# Fitting a nanobody to an IrrE N-terminal-like domain

A largely helical surface that mixes aromatic and aliphatic side chains with charged ones poses a double problem: a binder must cover the greasy groups while leaving polar groups either paired or in water. Here that surface belongs to an IrrE N-terminal-like domain-containing protein, and the binder is a 118-residue nanobody.

Target sequence: MNIPLRVRNLVARHDTSDPYRIAKELNCSVYFLDLPSTVNGFWKRTLRRRTIAINKNLPEWQQAAVLCHELGHIVCHGRYTAFSMRNVSYSNTRIEREADEFATYLMAYRYNLDEYYVSQFLSEGWRT

Starting binder: QWQLVESGGGLVQAGGSLRLSCTASGFISIFWFMGWYRQTAGNEREWVAFINVLGKADYADSVKGRFTISRDNAKNTVYLQMNSLKPEDTAVYYCATAGLGWGFRLSWGQGTPVTVSS

Predicted complex (target, then binder):
């Protein structure tokens, strides 16, 4: 799957890289909940509406990253429904790697970072 | 392989100051987010301050106005200037960085203890 292209097309389609605005335009409800420190966030599909829950106790940058990750699942893995009731952990599954790549490229737009920073971030994450 | 190495912790009187530093050893890239967590006995780690690659800082409410975070990208180093220290600031302070991960999972240093006596 060409994740960078998907992110570029999403940003162009909605004329924004703001993940909160994108979530609204995708008919996603975003809530900030008091969640355990082991849970960063999750999403759930009910009927025709998607809900994204973000741990309110995270720093702002991490809340944005969690949202971008969940948007990656919504945009790229629409049939896959997953609950994440714990902190994002290291995973080699292709679906989680694609959502992380999506989040990385979308966050790069947020900070106006070029591809060099994205490639460094992606190449080093698997070791830590 | 790389690791985070903290320094600058110690014992200080209430109202005093300390400066913590953390260097990414063996790493030649730039981290997007570097920052500090702290942990008191019997409690979970809590975030204290973060700074992004562009130098924008964010602080927990409990330390705003007293702590200042800064970074030196050329040295892959982050600093935490802690002023007007209170006994409730006593904790082990952990340097943290967002490595690539699923939701930008954090990597941790070994920690540096800070004790603020009344």

Every structure and binding effect below is a computed estimate, plausible but unmeasured. Numbering runs sequentially along each chain and follows no antibody scheme. Each mutant carries one swap in the binder and is compared with the incumbent, the best design so far.

## 1. Valine 53 to alanine

The binder's Val53, in CDR2, rests against the target's Leu113. The binder with alanine here is predicted to underperform the incumbent by a wide margin. No reliable bound arrangement emerges, so new contacts cannot be read. Alanine may be too short to cover this hydrophobic spot. Valine stays.

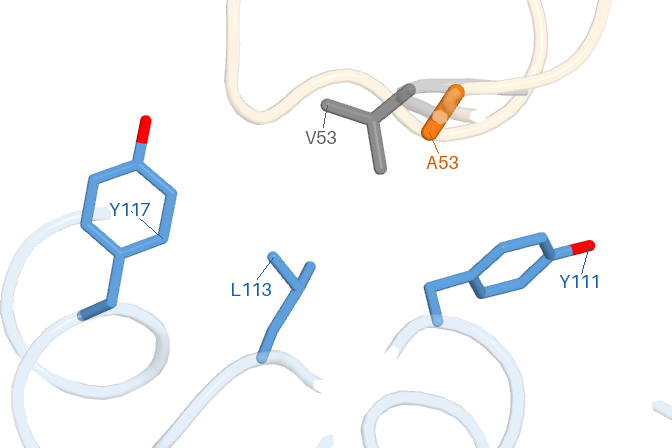
Valine 53 to alanine, with the old side chain gray, the new one orange, and target residues Tyr111, Leu113 and Tyr117 blue. Each close-up shows one of several predicted models, with close polar atoms joined by dashes; the discussion ignores those that don't recur across predictions.

## 2. Glycine 101 to tyrosine

Gly101 in CDR3 only grazes the target's Asp100. With tyrosine in place, the modelled binder appears to underperform the incumbent. The ring makes no firmer contact with Asp100. Meanwhile binder Phe27 loses target Glu124, binder Val53 loses target Leu113, and binder Trp32 loses its hydrogen bond to the target's Tyr117 backbone. Glycine may permit a loop shape that seats the other loops, and it is kept.

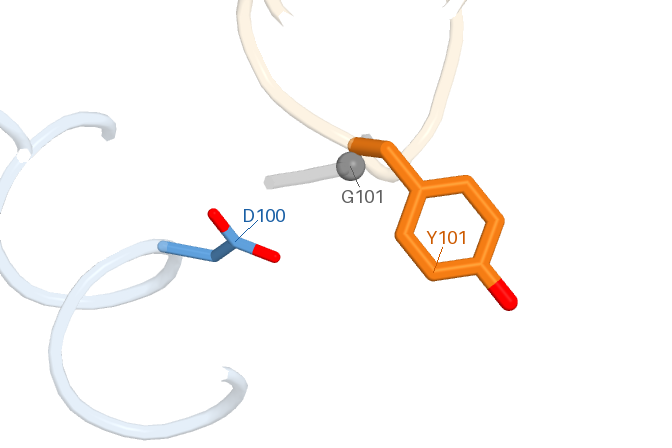
Glycine 101 to tyrosine, beside the target's Asp100.

## 3. Serine 29 to valine

Ser29 in CDR1 hydrogen-bonds to the target's Gln120 and Glu124 and also lies against Gln120. After the swap to valine, predicted affinity is lower. Valine finds no lasting partner, binder Trp32 lets go of target Tyr117, and binder Trp102 leaves target His69. Removing the hydroxyl probably frees a polar tether that positions CDR1 in this pose. Serine remains.

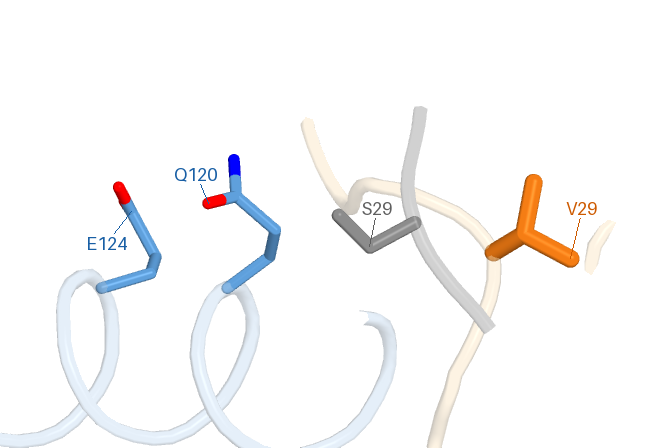
Serine 29 to valine, with the target's Gln120 and Glu124.

## 4. Phenylalanine 104 to isoleucine

Phe104 in CDR3 nestles among the target's Trp61, Ala65, Ala103, Thr104, Met107 and Phe121. In our computational screen, isoleucine here is predicted to weaken binding severely. The mutant cannot be placed on the target with confidence. Hydrophobicity alone seems insufficient, as a shorter, branched chain probably cannot fill the space of a flat ring. The swap is dropped.

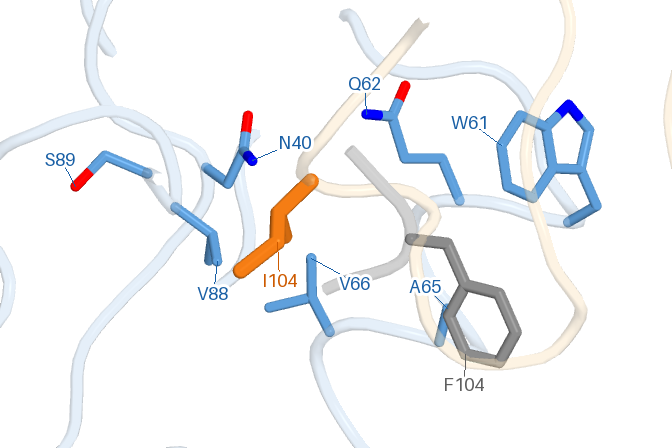
Phenylalanine 104 to isoleucine, laid onto the incumbent's pose, with target residues including Trp61, Gln62, Ala65 and Val66.

## 5. Serine 29 to leucine

This swap returns to the CDR1 serine that bonds to the target's Gln120 and Glu124. Engineered into the incumbent, leucine is expected to loosen binding greatly. The complex is too uncertain to describe. Like valine, leucine cannot replace the hydroxyl's hydrogen bonds, and its greater bulk may be harder still to fit beside these polar partners. The incumbent stands.

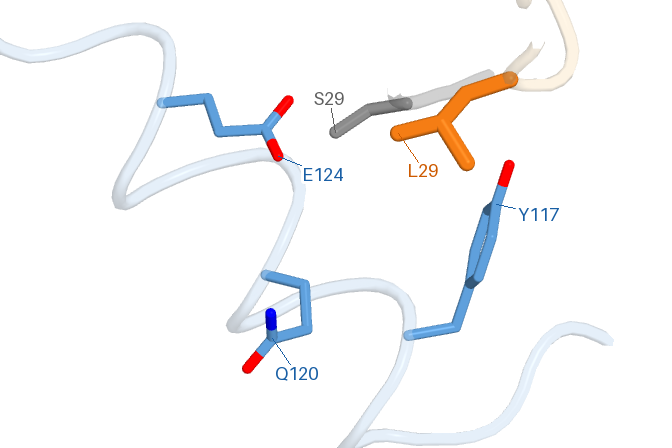
Serine 29 to leucine, near the target's Tyr117, Gln120 and Glu124.

## 6. Alanine 98 to leucine

Ala98 in CDR3 sets its methyl group against the target's Trp61. Introduced into this binder, leucine is a major setback for predicted binding. No dependable pose results. Binder residues Phe33, Phe50, Phe104 and Leu106 already surround the same tryptophan, so there is probably no room for three more carbons. Alanine is retained.

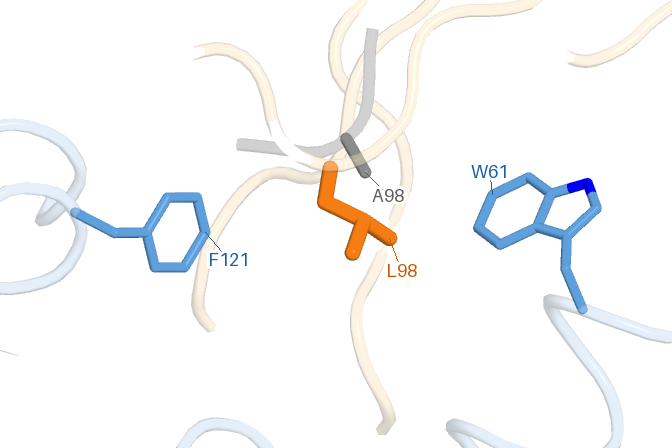
Alanine 98 to leucine, with the target's Trp61 and Phe121.

## 7. Asparagine 52 to aspartate

Asn52 in CDR2 lies against the target's Tyr111. The binder with aspartate here is predicted to outbind the incumbent. Asp52 keeps that contact, but the pose shifts. Binder Trp32 and Val53 now also reach Tyr111, and framework Trp47 hydrogen-bonds to the target's Asn57 backbone, while binder Ile30 and Trp32 release target Tyr117.

The swap adds negative charge with little change in shape. No salt bridge appears, so the benefit may come from the reseating. This mutant becomes the incumbent.

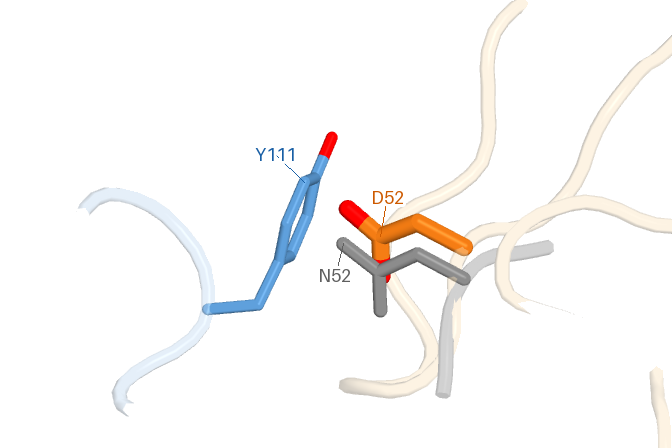
Asparagine 52 to aspartate, beside the target's Tyr111.

## 8. Phenylalanine 31 to isoleucine

Phe31 in CDR1 has no consistent contact with the target. With isoleucine in place, the modelled binder appears to outbind the incumbent. Isoleucine has no regular partner either. Binder Ser29 loses its hydrogen bond to target Glu124, and binder Trp32 and Trp102 lose target Val118 and Glu101, respectively. These contacts do not explain the gain. Ile31 is carried forward with Asp52.

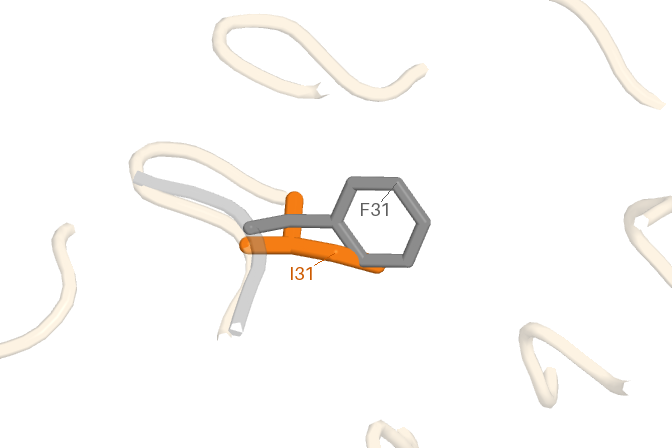
Phenylalanine 31 to isoleucine, with no target residue near enough to draw.

## 9. Leucine 106 to isoleucine

Leu106 in CDR3 leans on the target's Trp61. After the swap to isoleucine, computed affinity is about the same. Isoleucine merely brushes target Gln62, while binder Leu100 picks up target Ala108 and Phe121. Packing gained there may offset what is lost at Trp61. The incumbent keeps leucine.

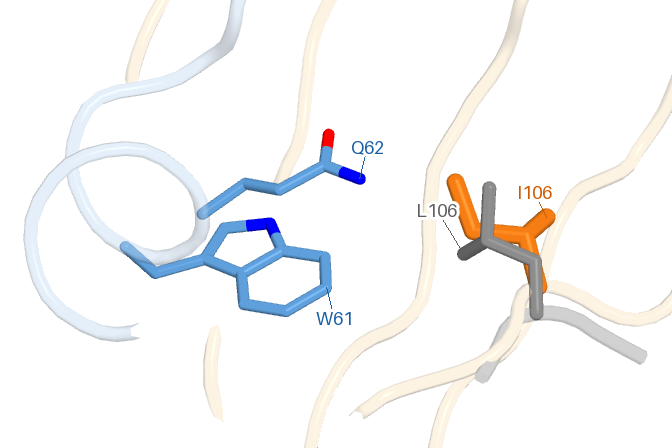
Leucine 106 to isoleucine, with the target's Trp61 and Gln62.

## 10. Tryptophan 32 to leucine

In the incumbent, Trp32 of CDR1 spans the target's Thr104, Met107, Ala108, Tyr111, Leu113, Tyr117 and Phe121. In our screen, leucine here is predicted to strengthen binding.

Leu32 touches only Tyr111. However, binder Leu100 gains target Thr104 and Phe121, and binder Ser29 also meets Phe121, although binder Trp102 loses target Arg97. The bulky indole may have kept neighboring side chains from settling, so a residue with many contacts need not be the best fit. Leu32 joins the incumbent.

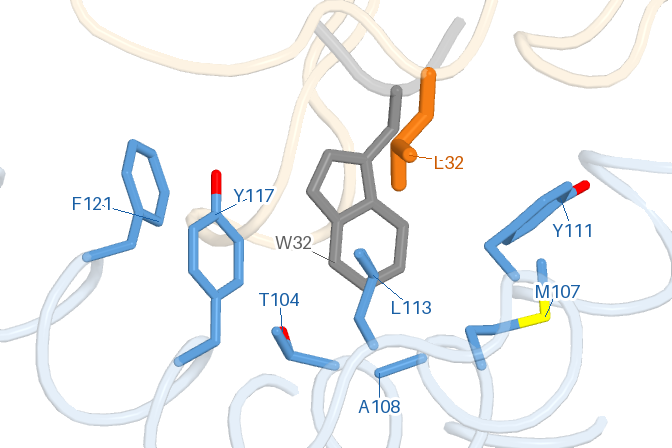
Tryptophan 32 to leucine, among the target's Thr104, Met107, Ala108, Tyr111, Leu113, Tyr117 and Phe121.

## 11. Leucine 54 to valine

Leu54 in CDR2 sits against the target's Tyr111. Engineered into the incumbent, valine is expected to preserve binding. It still reaches Tyr111, which suggests that a shorter aliphatic chain covers this part of the ring adequately. With no clear gain, leucine stays.

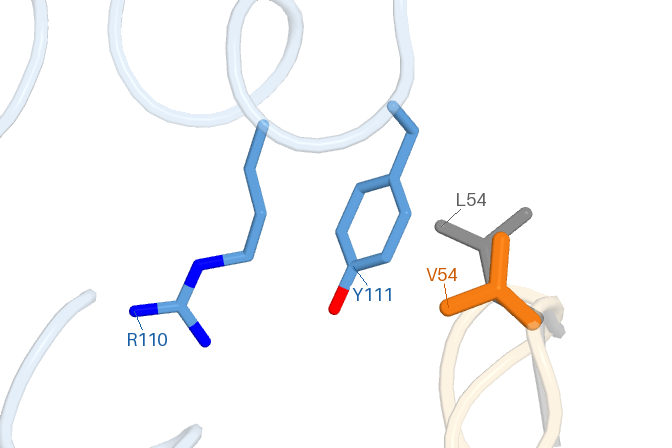
Leucine 54 to valine, near the target's Arg110 and Tyr111.

## 12. Serine 29 to lysine

Ser29 of CDR1 now rests against the target's Phe121. Introduced into this binder, lysine is a neutral change for predicted binding. It keeps the Phe121 contact, perhaps through its methylene groups. Valine and leucine replaced a serine that was hydrogen-bonded to the target. Those bonds are already gone here, which may explain the tolerance. The swap is not adopted.

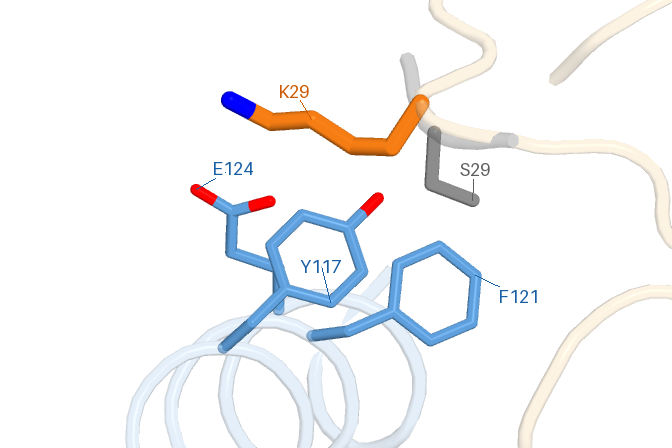
Serine 29 to lysine, with the target's Tyr117, Phe121 and Glu124.

## 13. Aspartate 58 to serine

Asp58 in CDR2 hydrogen-bonds to the backbone of the target's Glu60. After the swap to serine, predicted affinity is lower. The bond disappears, and serine only skims target Pro59. Glu60 lies at the start of a helix, where exposed backbone amides commonly favor a carboxylate, and serine is probably too short to substitute. Aspartate is kept.

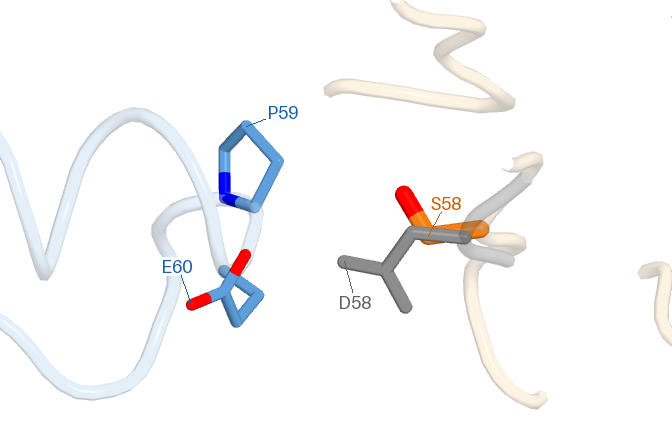
Aspartate 58 to serine, beside the target's Pro59 and Glu60.

## 14. Tryptophan 102 to arginine

Trp102 in CDR3 makes only glancing contact with the target's Asp100. The binder with arginine here is predicted to match the incumbent. Arginine just reaches target Trp126 and shows no pairing with Asp100. Since such different side chains perform alike, the position seems to contribute little in this pose. Tryptophan remains.

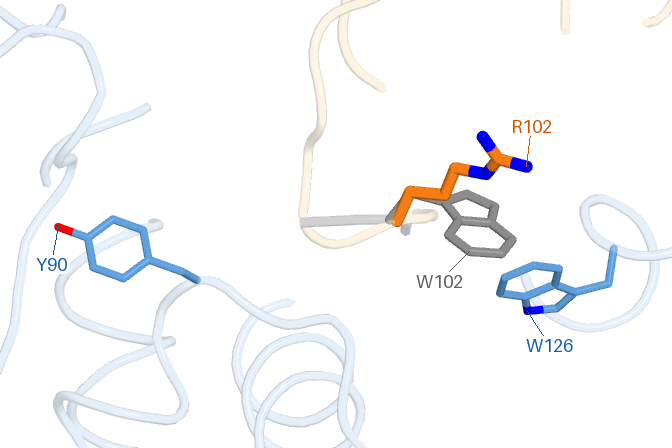
Tryptophan 102 to arginine, with the target's Tyr90 and Trp126.

## 15. Arginine 105 to histidine

Arg105 in CDR3 lies along the target's Tyr90. With histidine in place, the modelled binder appears to match the incumbent. Histidine holds no stable contact, but binder Ile28 and Ser29 gain target Trp126, and binder Trp102 gains target Arg127. These additions may compensate for leaving Tyr90. The incumbent is unchanged.

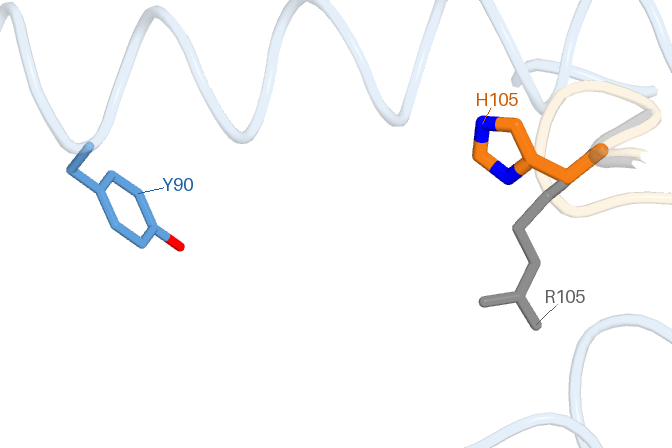
Arginine 105 to histidine, near the target's Tyr90.

## 16. Valine 53 to arginine

Val53 of CDR2 now contacts the target's Tyr111. In our screen, arginine here is predicted to leave binding essentially unchanged. It lightly touches target Tyr111 and Leu113, and the backbone of binder Gly103 gains a hydrogen bond to target Tyr90. Arginine's long stem may supply some cover that alanine lacks, though alanine was tested in a different background. Valine stays.

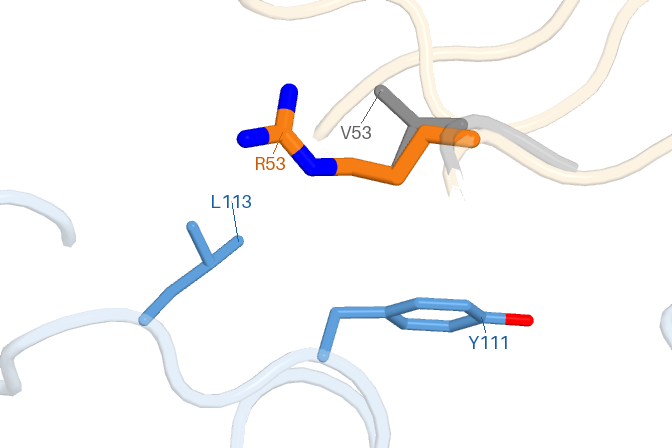
Valine 53 to arginine, with the target's Tyr111 and Leu113.

## 17. Phenylalanine 104 to proline

Phe104 of CDR3 fits among the target's Trp61, Ala65, Ala103, Thr104 and Met107. Engineered into the incumbent, proline is expected to loosen binding drastically. No trustworthy complex emerges. As with isoleucine, loss of the aromatic ring is the likely cause, and proline may also distort the loop. Phenylalanine is retained.

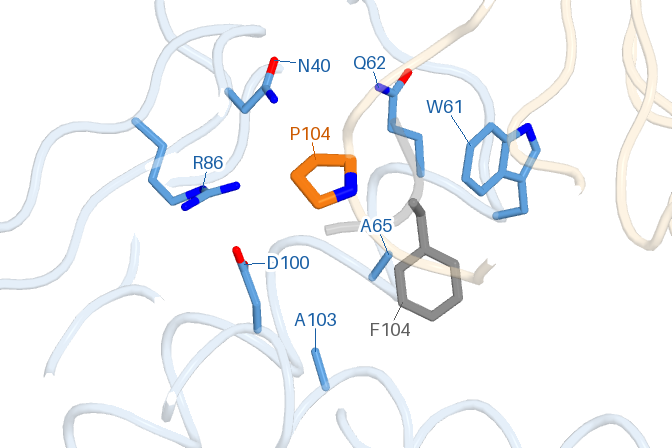
Phenylalanine 104 to proline, laid onto the incumbent's pose, with target residues including Trp61, Gln62, Ala65 and Ala103.

## The final design and what the target favors

The best design in the series is mutant 10, which combines asparagine 52 to aspartate, phenylalanine 31 to isoleucine and tryptophan 32 to leucine. It is predicted to bind far better than the start, and its interface is modelled with confidence.

Final binder: QWQLVESGGGLVQAGGSLRLSCTASGFISIILFMGWYRQTAGNEREWVAFIDVLGKADYADSVKGRFTISRDNAKNTVYLQMNSLKPEDTAVYYCATAGLGWGFRLSWGQGTPVTVSS

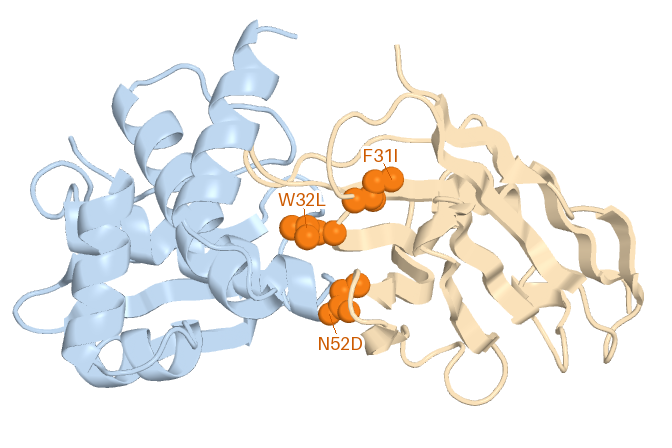
The whole final complex, with the target pale blue, the binder pale orange and the side chains that differ from the start as orange spheres.

The predictions favor a close hydrophobic fit around the target's Trp61. On the binder, that means an aromatic ring at 104 and a small side chain at 98, accompanied by Phe33, Phe50 and either leucine or isoleucine at 106. Nearby, a carboxylate at binder position 58 suits the target's Glu60 backbone. Framework Glu44 and Trp47 add hydrogen bonds, though no swap tests their worth.

Around the target's Tyr111, the models prefer leucine to tryptophan at binder position 32 and aspartate to asparagine at 52, with more bulk than alanine at 53 and either leucine or valine at 54. Binder Leu100 then covers the target's Thr104, Leu113, Tyr117 and Phe121. Isoleucine is favored at binder position 31 for reasons the contacts leave open, while 102 and 105 each tolerate the one swap tried.

The predictions argue against removing the binder's ring at 104, crowding 98, trimming 53 to alanine or 58 to serine, and replacing Gly101 with a bulky aromatic. They also disfavor a purely hydrophobic side chain at 29 while the serine there is hydrogen-bonded to the target.